# Mutating a minibinder against a DUF427 domain-containing protein

The target is a DUF427 domain-containing protein from Acidimicrobiales.

Target sequence: MRATCPAPSSFAATRCNPPLPGARNSRAAVDVAPAMTQGHTISTHAEDVHVEVRLDGELVADARRPVMLEETGLPTAYYLPKDALTVDARPIELSTHCPFKGDASYWTIEVGGRTHDAIAWSYETPNEGAEDIEGHVAFFADRAEILVDGVAV

Starting binder sequence: QPPKYRVIIAQGPSAEDVLEALRNIDLSEYKDEGYPVLIIVYVGVNTEVLRELQRIKKELEERFGIKVYIDVQ

The two are predicted to dock like this:
Amino acid sequence: MRATCPAPSSFAATRCNPPLPGARNSRAAVDVAPAMTQGHTISTHAEDVHVEVRLDGELVADARRPVMLEETGLPTAYYLPKDALTVDARPIELSTHCPFKGDASYWTIEVGGRTHDAIAWSYETPNEGAEDIEGHVAFFADRAEILVDGVAV
Amino acid sequence: QPPKYRVIIAQGPSAEDVLEALRNIDLSEYKDEGYPVLIIVYVGVNTEVLRELQRIKKELEERFGIKVYIDVQ
């Protein structure tokens, strides 16, 4: 009996199966998983935790009681009060629109002699159902170190 | 009743891969439903990527005659 494992057809992908739905990663192509609005929900709640955000080891936000936004198929977003920023952030001249949350603004932060372009986002006038994120800012977790009660998320 | 959307989550190993896939996405199966399409992009962005997403939104709307929204997480 001969047992053979086929070589992966993609370059660096050595996995035997695709990633699980909802946590989509390690894919070379866009995963198109359509859902109707009825299956897509957003909820927010404040949580009594301590959140620190660092860029290249430099502290840029230090907050308590973030507003945690849960959205179907996506990781938790941690929305921090803007007054928790320990550095200046400047808006960029671009916006996107989410029909659930409203118009997104994007922010660039310069720290440690480096520019972190579009590192954070906010909804300045969030839609009904997302009111709690008004006055708050969230960071892209793939580019910022976010610690929740000292544990990296 | 809340508005209905076709929600698509787009992710990949890089912003370049996601942009390429979105440029070539075929939305024609959603055309006859009469619902707008919401594409949620789950990949790190910068200003250039955001500009390109806005161009792609317009190109998809023009090509398929469907209202398209692109959101980033």

All structures and outcomes are computed, each effect coming from a comparison of predicted interfaces rather than from measurement.

## Round 1: Q11E

The Q11E variant should bind as well as the template, the best design so far. On the binder's first strand, Gln11 only grazes the target, whereas Glu11 forms a backbone hydrogen bond with target Asp31. Their like charges, and the loss of binder Tyr5's bonds to target Thr37, may offset this gain. The template stands.

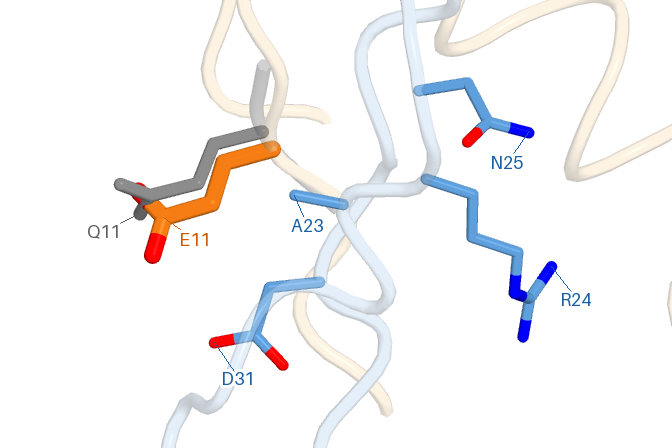
Q11E near target Asn25 and Asp31, with the old side chain gray, the new one orange and target residues blue. Here and below, any dashes link polar atoms that lie close in one sampled model; the description keeps to bonds found in a majority of the models.

## Round 2: D71E

Predicted binding strength for D71E seems level with the template, which is retained. Asp71, on the binder's third strand, lies near the target's own Glu71, packs against its Cys98, forms a salt bridge with its Lys101 and hydrogen-bonds to its Tyr123. Of these, the longer glutamate loses only the hydrogen bond, suggesting that charge matters more than exact length.

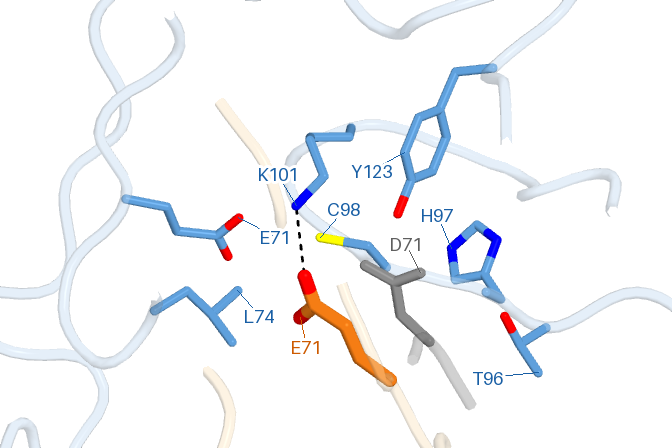
D71E with target Glu71, Cys98, Lys101 and Tyr123.

## Round 3: L50N

The L50N variant probably binds worse, by prediction, and is dropped. Leu50, on the binder's third helix, rests against target Leu94 and Tyr106. Asparagine reaches only Leu94, and binder Gln54 loses its hydrogen bond to target Ser95. A polar amide appears to suit this hydrophobic patch poorly.

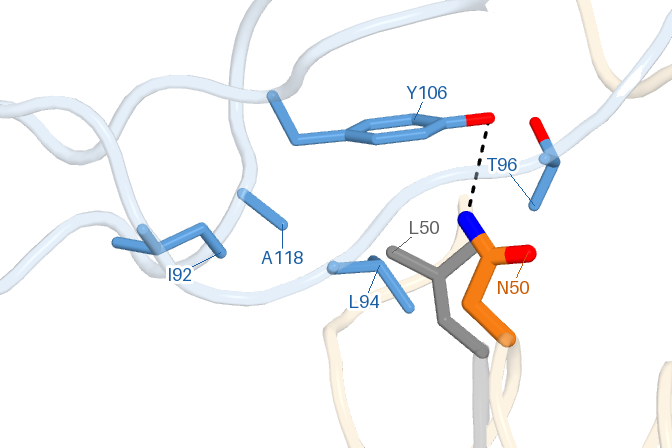
L50N with target Leu94 and Tyr106.

## Round 4: R6E

R6E renders the binder neither more nor less potent in the model, and is not kept. First-strand Arg6 lies against target Met36, while glutamate merely brushes target Thr37. Tolerance of a charge reversal suggests that the arginine contributes little.

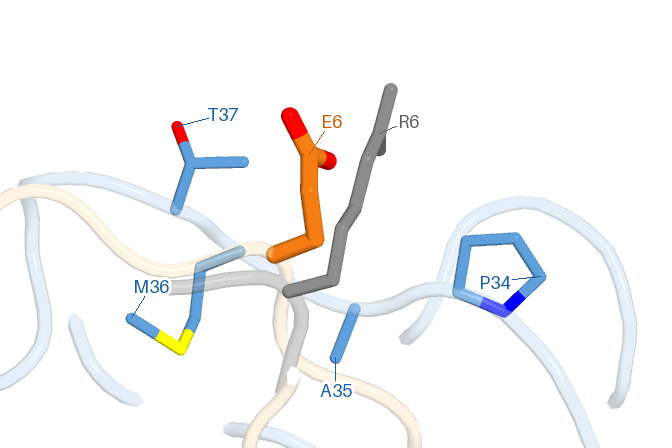
R6E with target Met36 and Thr37.

## Round 5: Q11L, Y42F and Y69L

This variant should bind far less tightly than the template, and is discarded. The binder adopts a different pose, with Leu11 against target Leu20. Its loop residue 42 gives up target Pro75, and its third-strand residue 69 keeps target His97 but loses Pro99. No mutation can be blamed individually.

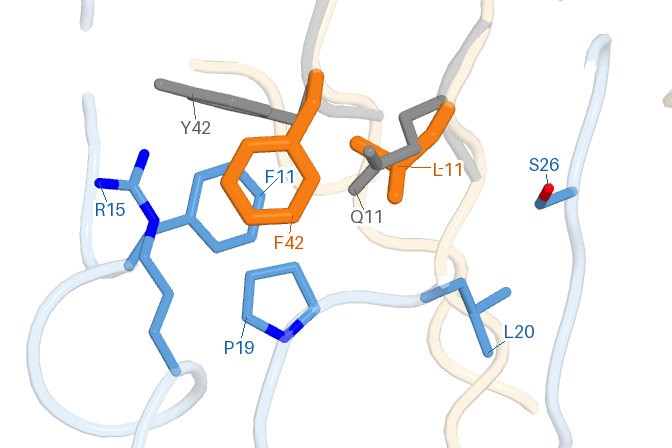
Q11L and Y42F near target Phe11, Arg15 and Leu20, with the old binder laid onto the new pose.

## Round 6: D71W

Computed binding strength for D71W seems far lower than for the template, which stays. Tryptophan makes broad contact with target His40 and His97 through Phe100, but forfeits the bonds to target Lys101 and Tyr123. The pose shifts, and binder Tyr5 leaves target Thr37. Added bulk apparently cannot replace a compact acid in this polar site.

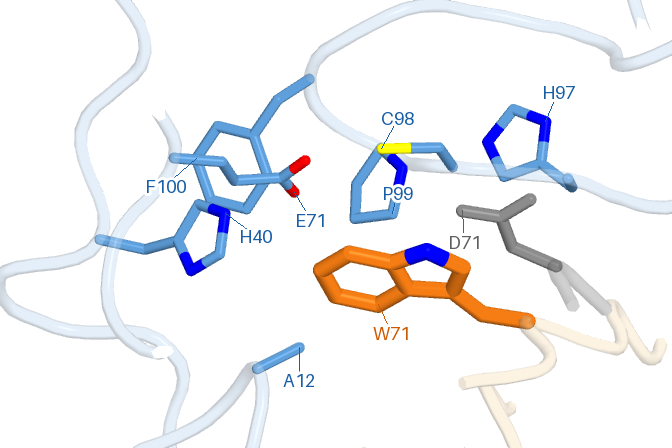
D71W with target His40, His97, Cys98, Pro99 and Phe100.

## Round 7: Y35L, L50K and D71R

This variant is predicted to bind far worse and is set aside. No reliable pose emerges. The mutations shrink a loop tyrosine that touches target Met36, put a charge where the template meets target Leu94, and replace the acidic partner of target Lys101 with a base. Any of them could contribute.

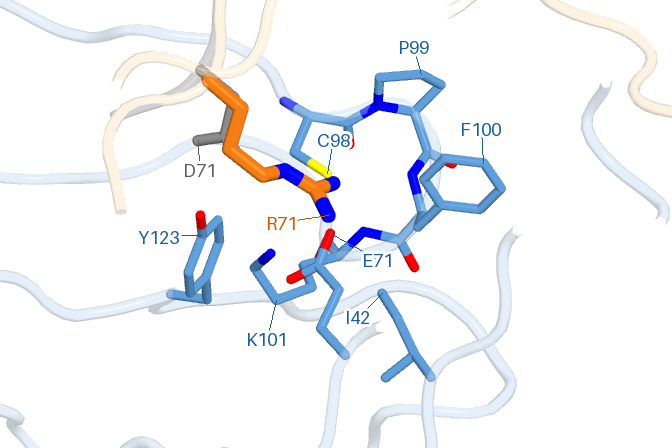
D71R near target Glu71, Lys101 and Tyr123, with the variant laid onto the template's pose.

## Round 8: Y69R

Y69R renders the binder far less potent in the model, and is rejected. The template's Tyr69 lies against target His97 and Pro99, whereas the arginine variant cannot be placed with confidence. A flat aromatic ring plausibly fits these residues better than a flexible, charged chain.

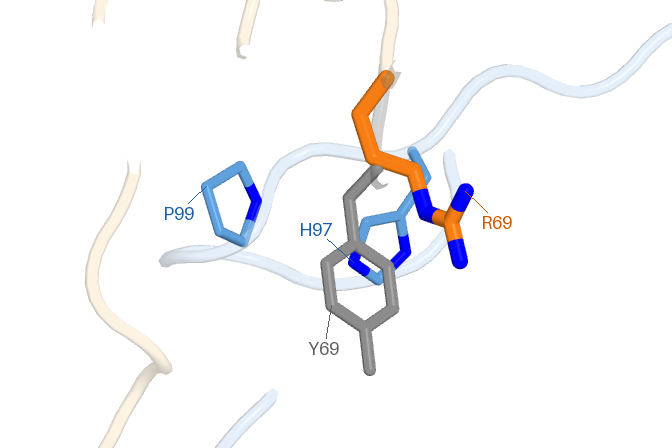
Y69R with target His97 and Pro99.

## Round 9: K4E

The K4E variant should bind as well as the template, which remains unchanged. Lys4, early in the first strand, skims target Met36 through Gln38, and glutamate makes no lasting contact. This position seems peripheral.

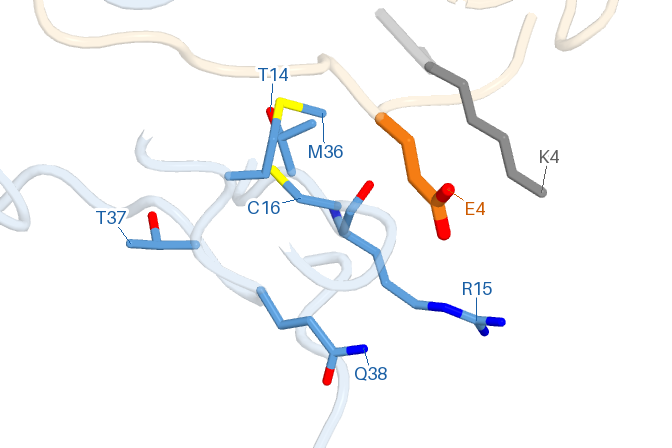
K4E near target Met36, Thr37 and Gln38.

## Round 10: Y42P

Predicted binding strength for Y42P seems higher, making this variant the new template. Tyr42 touches target Pro75, whereas proline settles against target Leu74 and the pose shifts. Binder Val72 gains target Trp121, while binder Gln73 reaches target Ala77 and hydrogen-bonds to the Pro75 backbone. The compact, rigid proline may permit this seating, which apparently outweighs some lost first-strand bonds.

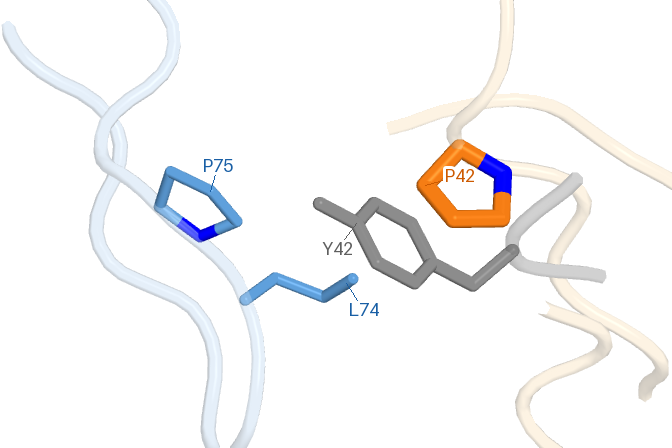
Y42P with target Leu74 and Pro75.

## Round 11: I66V

The I66V variant probably binds better, by prediction, and becomes the template. Neither isoleucine nor valine at this loop position has persistent contact with the target, so the contacts do not explain the gain.

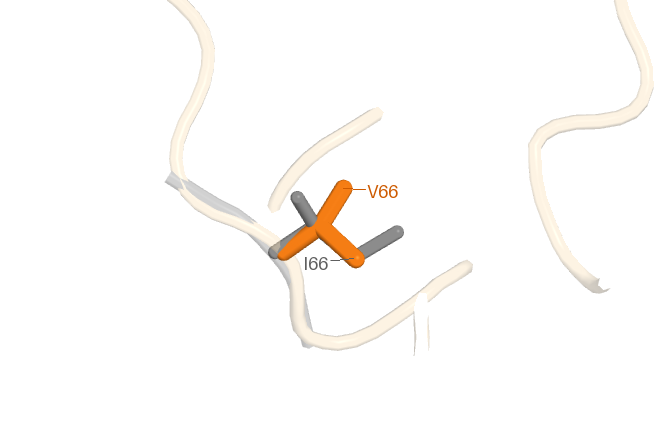
I66V, with the old binder laid onto the new pose and no target residue close enough to draw.

## Round 12: I25A

I25A leaves the binder's modelled potency about the same and is not adopted. Loop residue Ile25 scarcely reaches target Val32, and alanine loses that contact, while binder Tyr5 regains a hydrogen bond to target Thr37. The larger side chain appears dispensable.

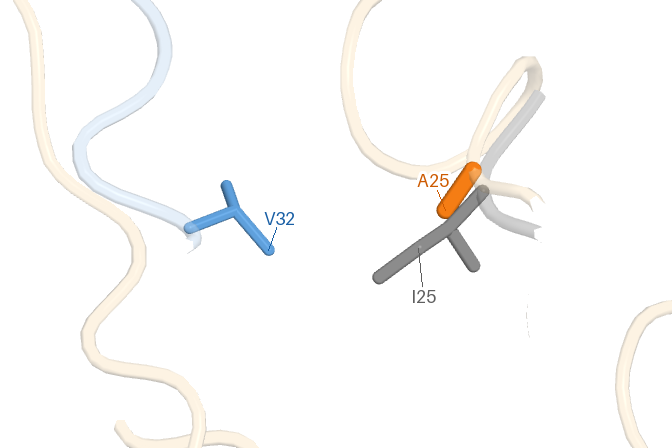
I25A near target Val32.

## Round 13: E29K

The E29K variant should bind as well as the template, which stays in place. Neither residue at this second-helix position engages the target. Elsewhere, binder Lys4 meets target Met36 and binder Val7 bonds to target Ala33, without evident benefit.

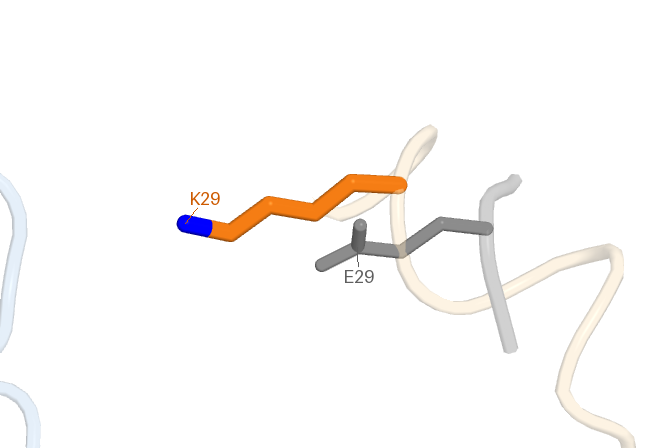
E29K, with no target residue close enough to draw.

## Round 14: E48M

Computed binding strength for E48M seems level with the template, so the mutation is left out. Glu48, on the third helix, makes no stable contact, and methionine only grazes target Asp117, presumably burying too little surface to matter.

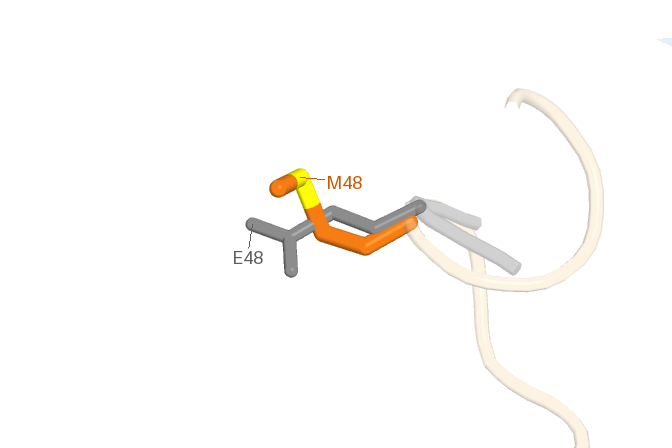
E48M, with no target residue close enough to draw.

## Round 15: Q11S, V43I and L50E

This variant is expected to bind far worse and is discarded. In the template, Gln11 bonds through its backbone to target Asp31, Val43 touches target Asp142, and Leu50 covers target Leu94 and Tyr106. The variant yields no dependable pose. A charge on that hydrophobic patch is a plausible cause, consistent with round 3, but is not isolated here.

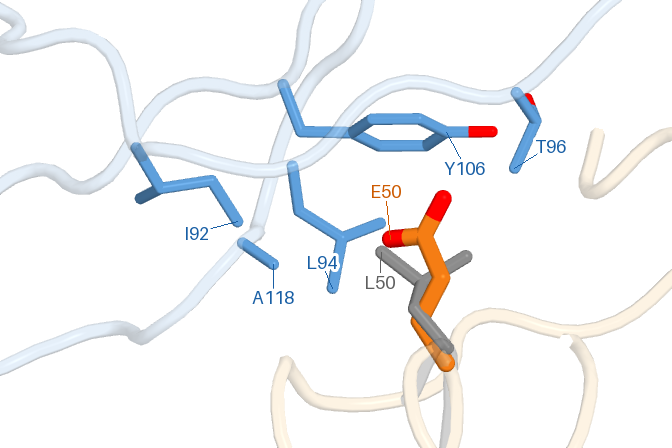
L50E near target Leu94 and Tyr106, with the variant laid onto the template's pose.

## Round 16: R6Q, Q11E and P36N

Together, these mutations render the binder more potent in the model, and all enter the template. Where Arg6 had become marginal, Gln6 hydrogen-bonds to the backbone of target Ala35. Glu11 keeps the backbone bond to target Asp31 and adds contact with target Arg2. Second-strand residue 36 stays off the interface. Firmer first-strand attachment may explain the gain, but credit cannot be divided, and Q11E alone was neutral on an earlier template.

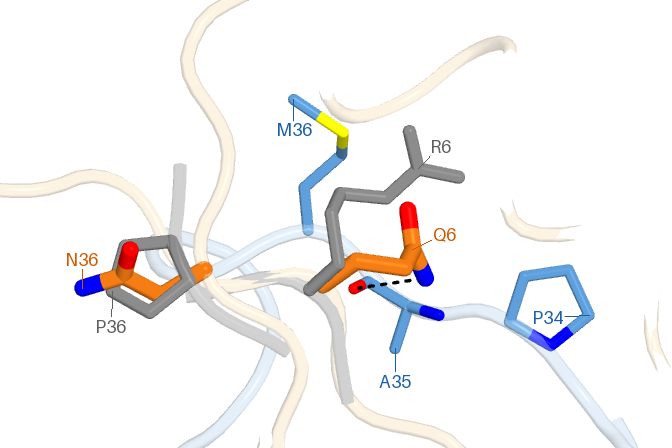
R6Q and P36N, shown with target Pro34, Ala35 and Met36.

## Round 17: I8Q

The I8Q variant should bind less tightly than the template and is dropped. First-strand Ile8 packs against target Val32. Glutamine touches both Val32 and Ala33, but the pose shifts and, despite some new contacts, binder Ile9, Val43 and Val45 lose their packing on target Leu74, Asp142 and Phe140, respectively. A branched hydrophobic residue may hold the strand in position better.

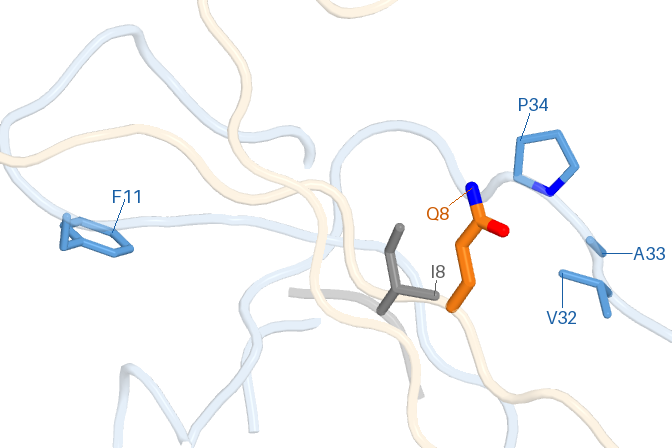
I8Q with target Val32, Ala33 and Pro34.

## Round 18: Y5N, Q6L and Y69N

Predicted binding strength for this variant seems far lower, so the template stands. Asn5 stays on target Thr37 but loses the tyrosine's contact with target Pro99 and Phe100. Leu6 trades the bond to target Ala35 for packing against target Pro34 and Met36, and Asn69 retains only target His97. Stripping both aromatic rings from Pro99 is a likely cost, although the effects cannot be separated.

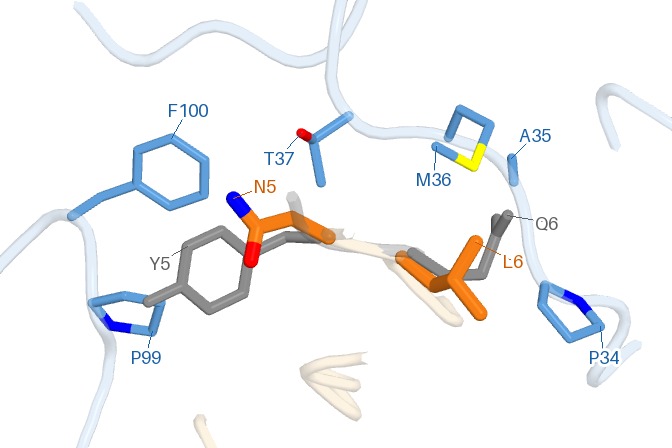
Y5N and Q6L with target Ala35, Met36, Thr37, Pro99 and Phe100.

## Round 19: Y5H

The Y5H variant probably binds far worse, by prediction, and is not kept. Binder Tyr5 bonds through its backbone to target Thr37 and packs against target Pro99 and Phe100. With histidine, no trustworthy pose is found. The smaller, more polar ring seems unable to bridge these parts of the target.

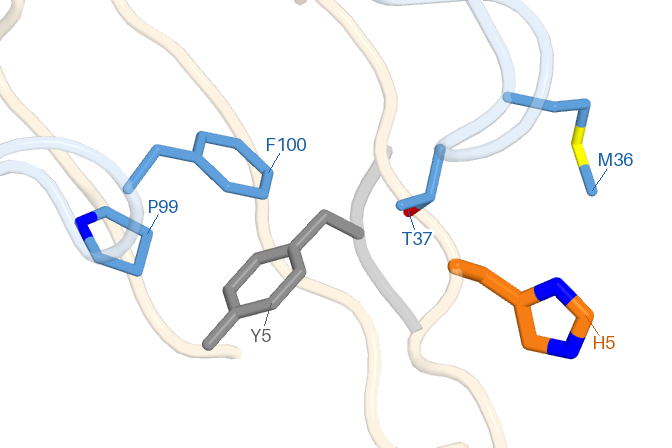
Y5H near target Thr37, Pro99 and Phe100, with the variant laid onto the template's pose.

## The final design and what the target favors

The best design is the round 16 template, carrying R6Q, Q11E, P36N, Y42P and I66V. It is predicted to bind far better than the starting design, with a confidently modelled interface.

Final binder sequence: QPPKYQVIIAEGPSAEDVLEALRNIDLSEYKDEGYNVLIIVPVGVNTEVLRELQRIKKELEERFGVKVYIDVQ

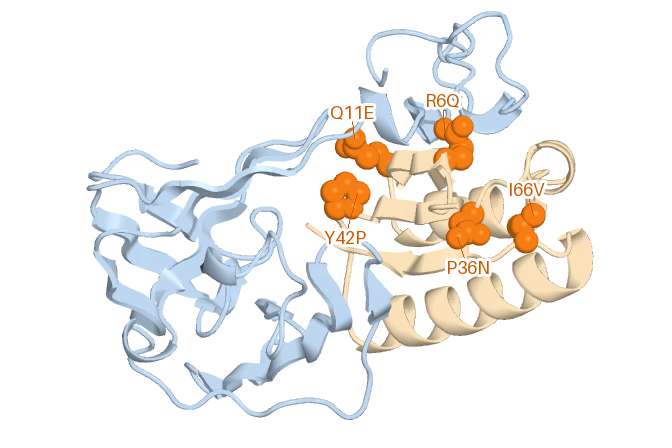
The final complex, with the target pale blue, the binder pale orange and the side chains that differ from the start as orange spheres.

The predictions favor a first strand that hydrogen-bonds along the target backbone from Asp31 to Thr37, with hydrophobic Ile8 against target Val32. They favor tyrosines at binder positions 5 and 69, both on target Pro99, and leucine at 50, against target Leu94 and Tyr106. Binder position 71 suits an acid, either aspartate or glutamate, facing target Lys101. Proline is preferred to tyrosine at binder position 42, beside target Leu74. Val66 helps for reasons the contacts do not reveal, while Gln6, Glu11 and Asn36 are supported only as a group.

Binder positions 4, 25, 29 and 48 tolerate the substitutions tried, without gain. The predictions argue against polar replacements at 8 and 50, tryptophan at 71, and giving up either of the tyrosines that cover target Pro99.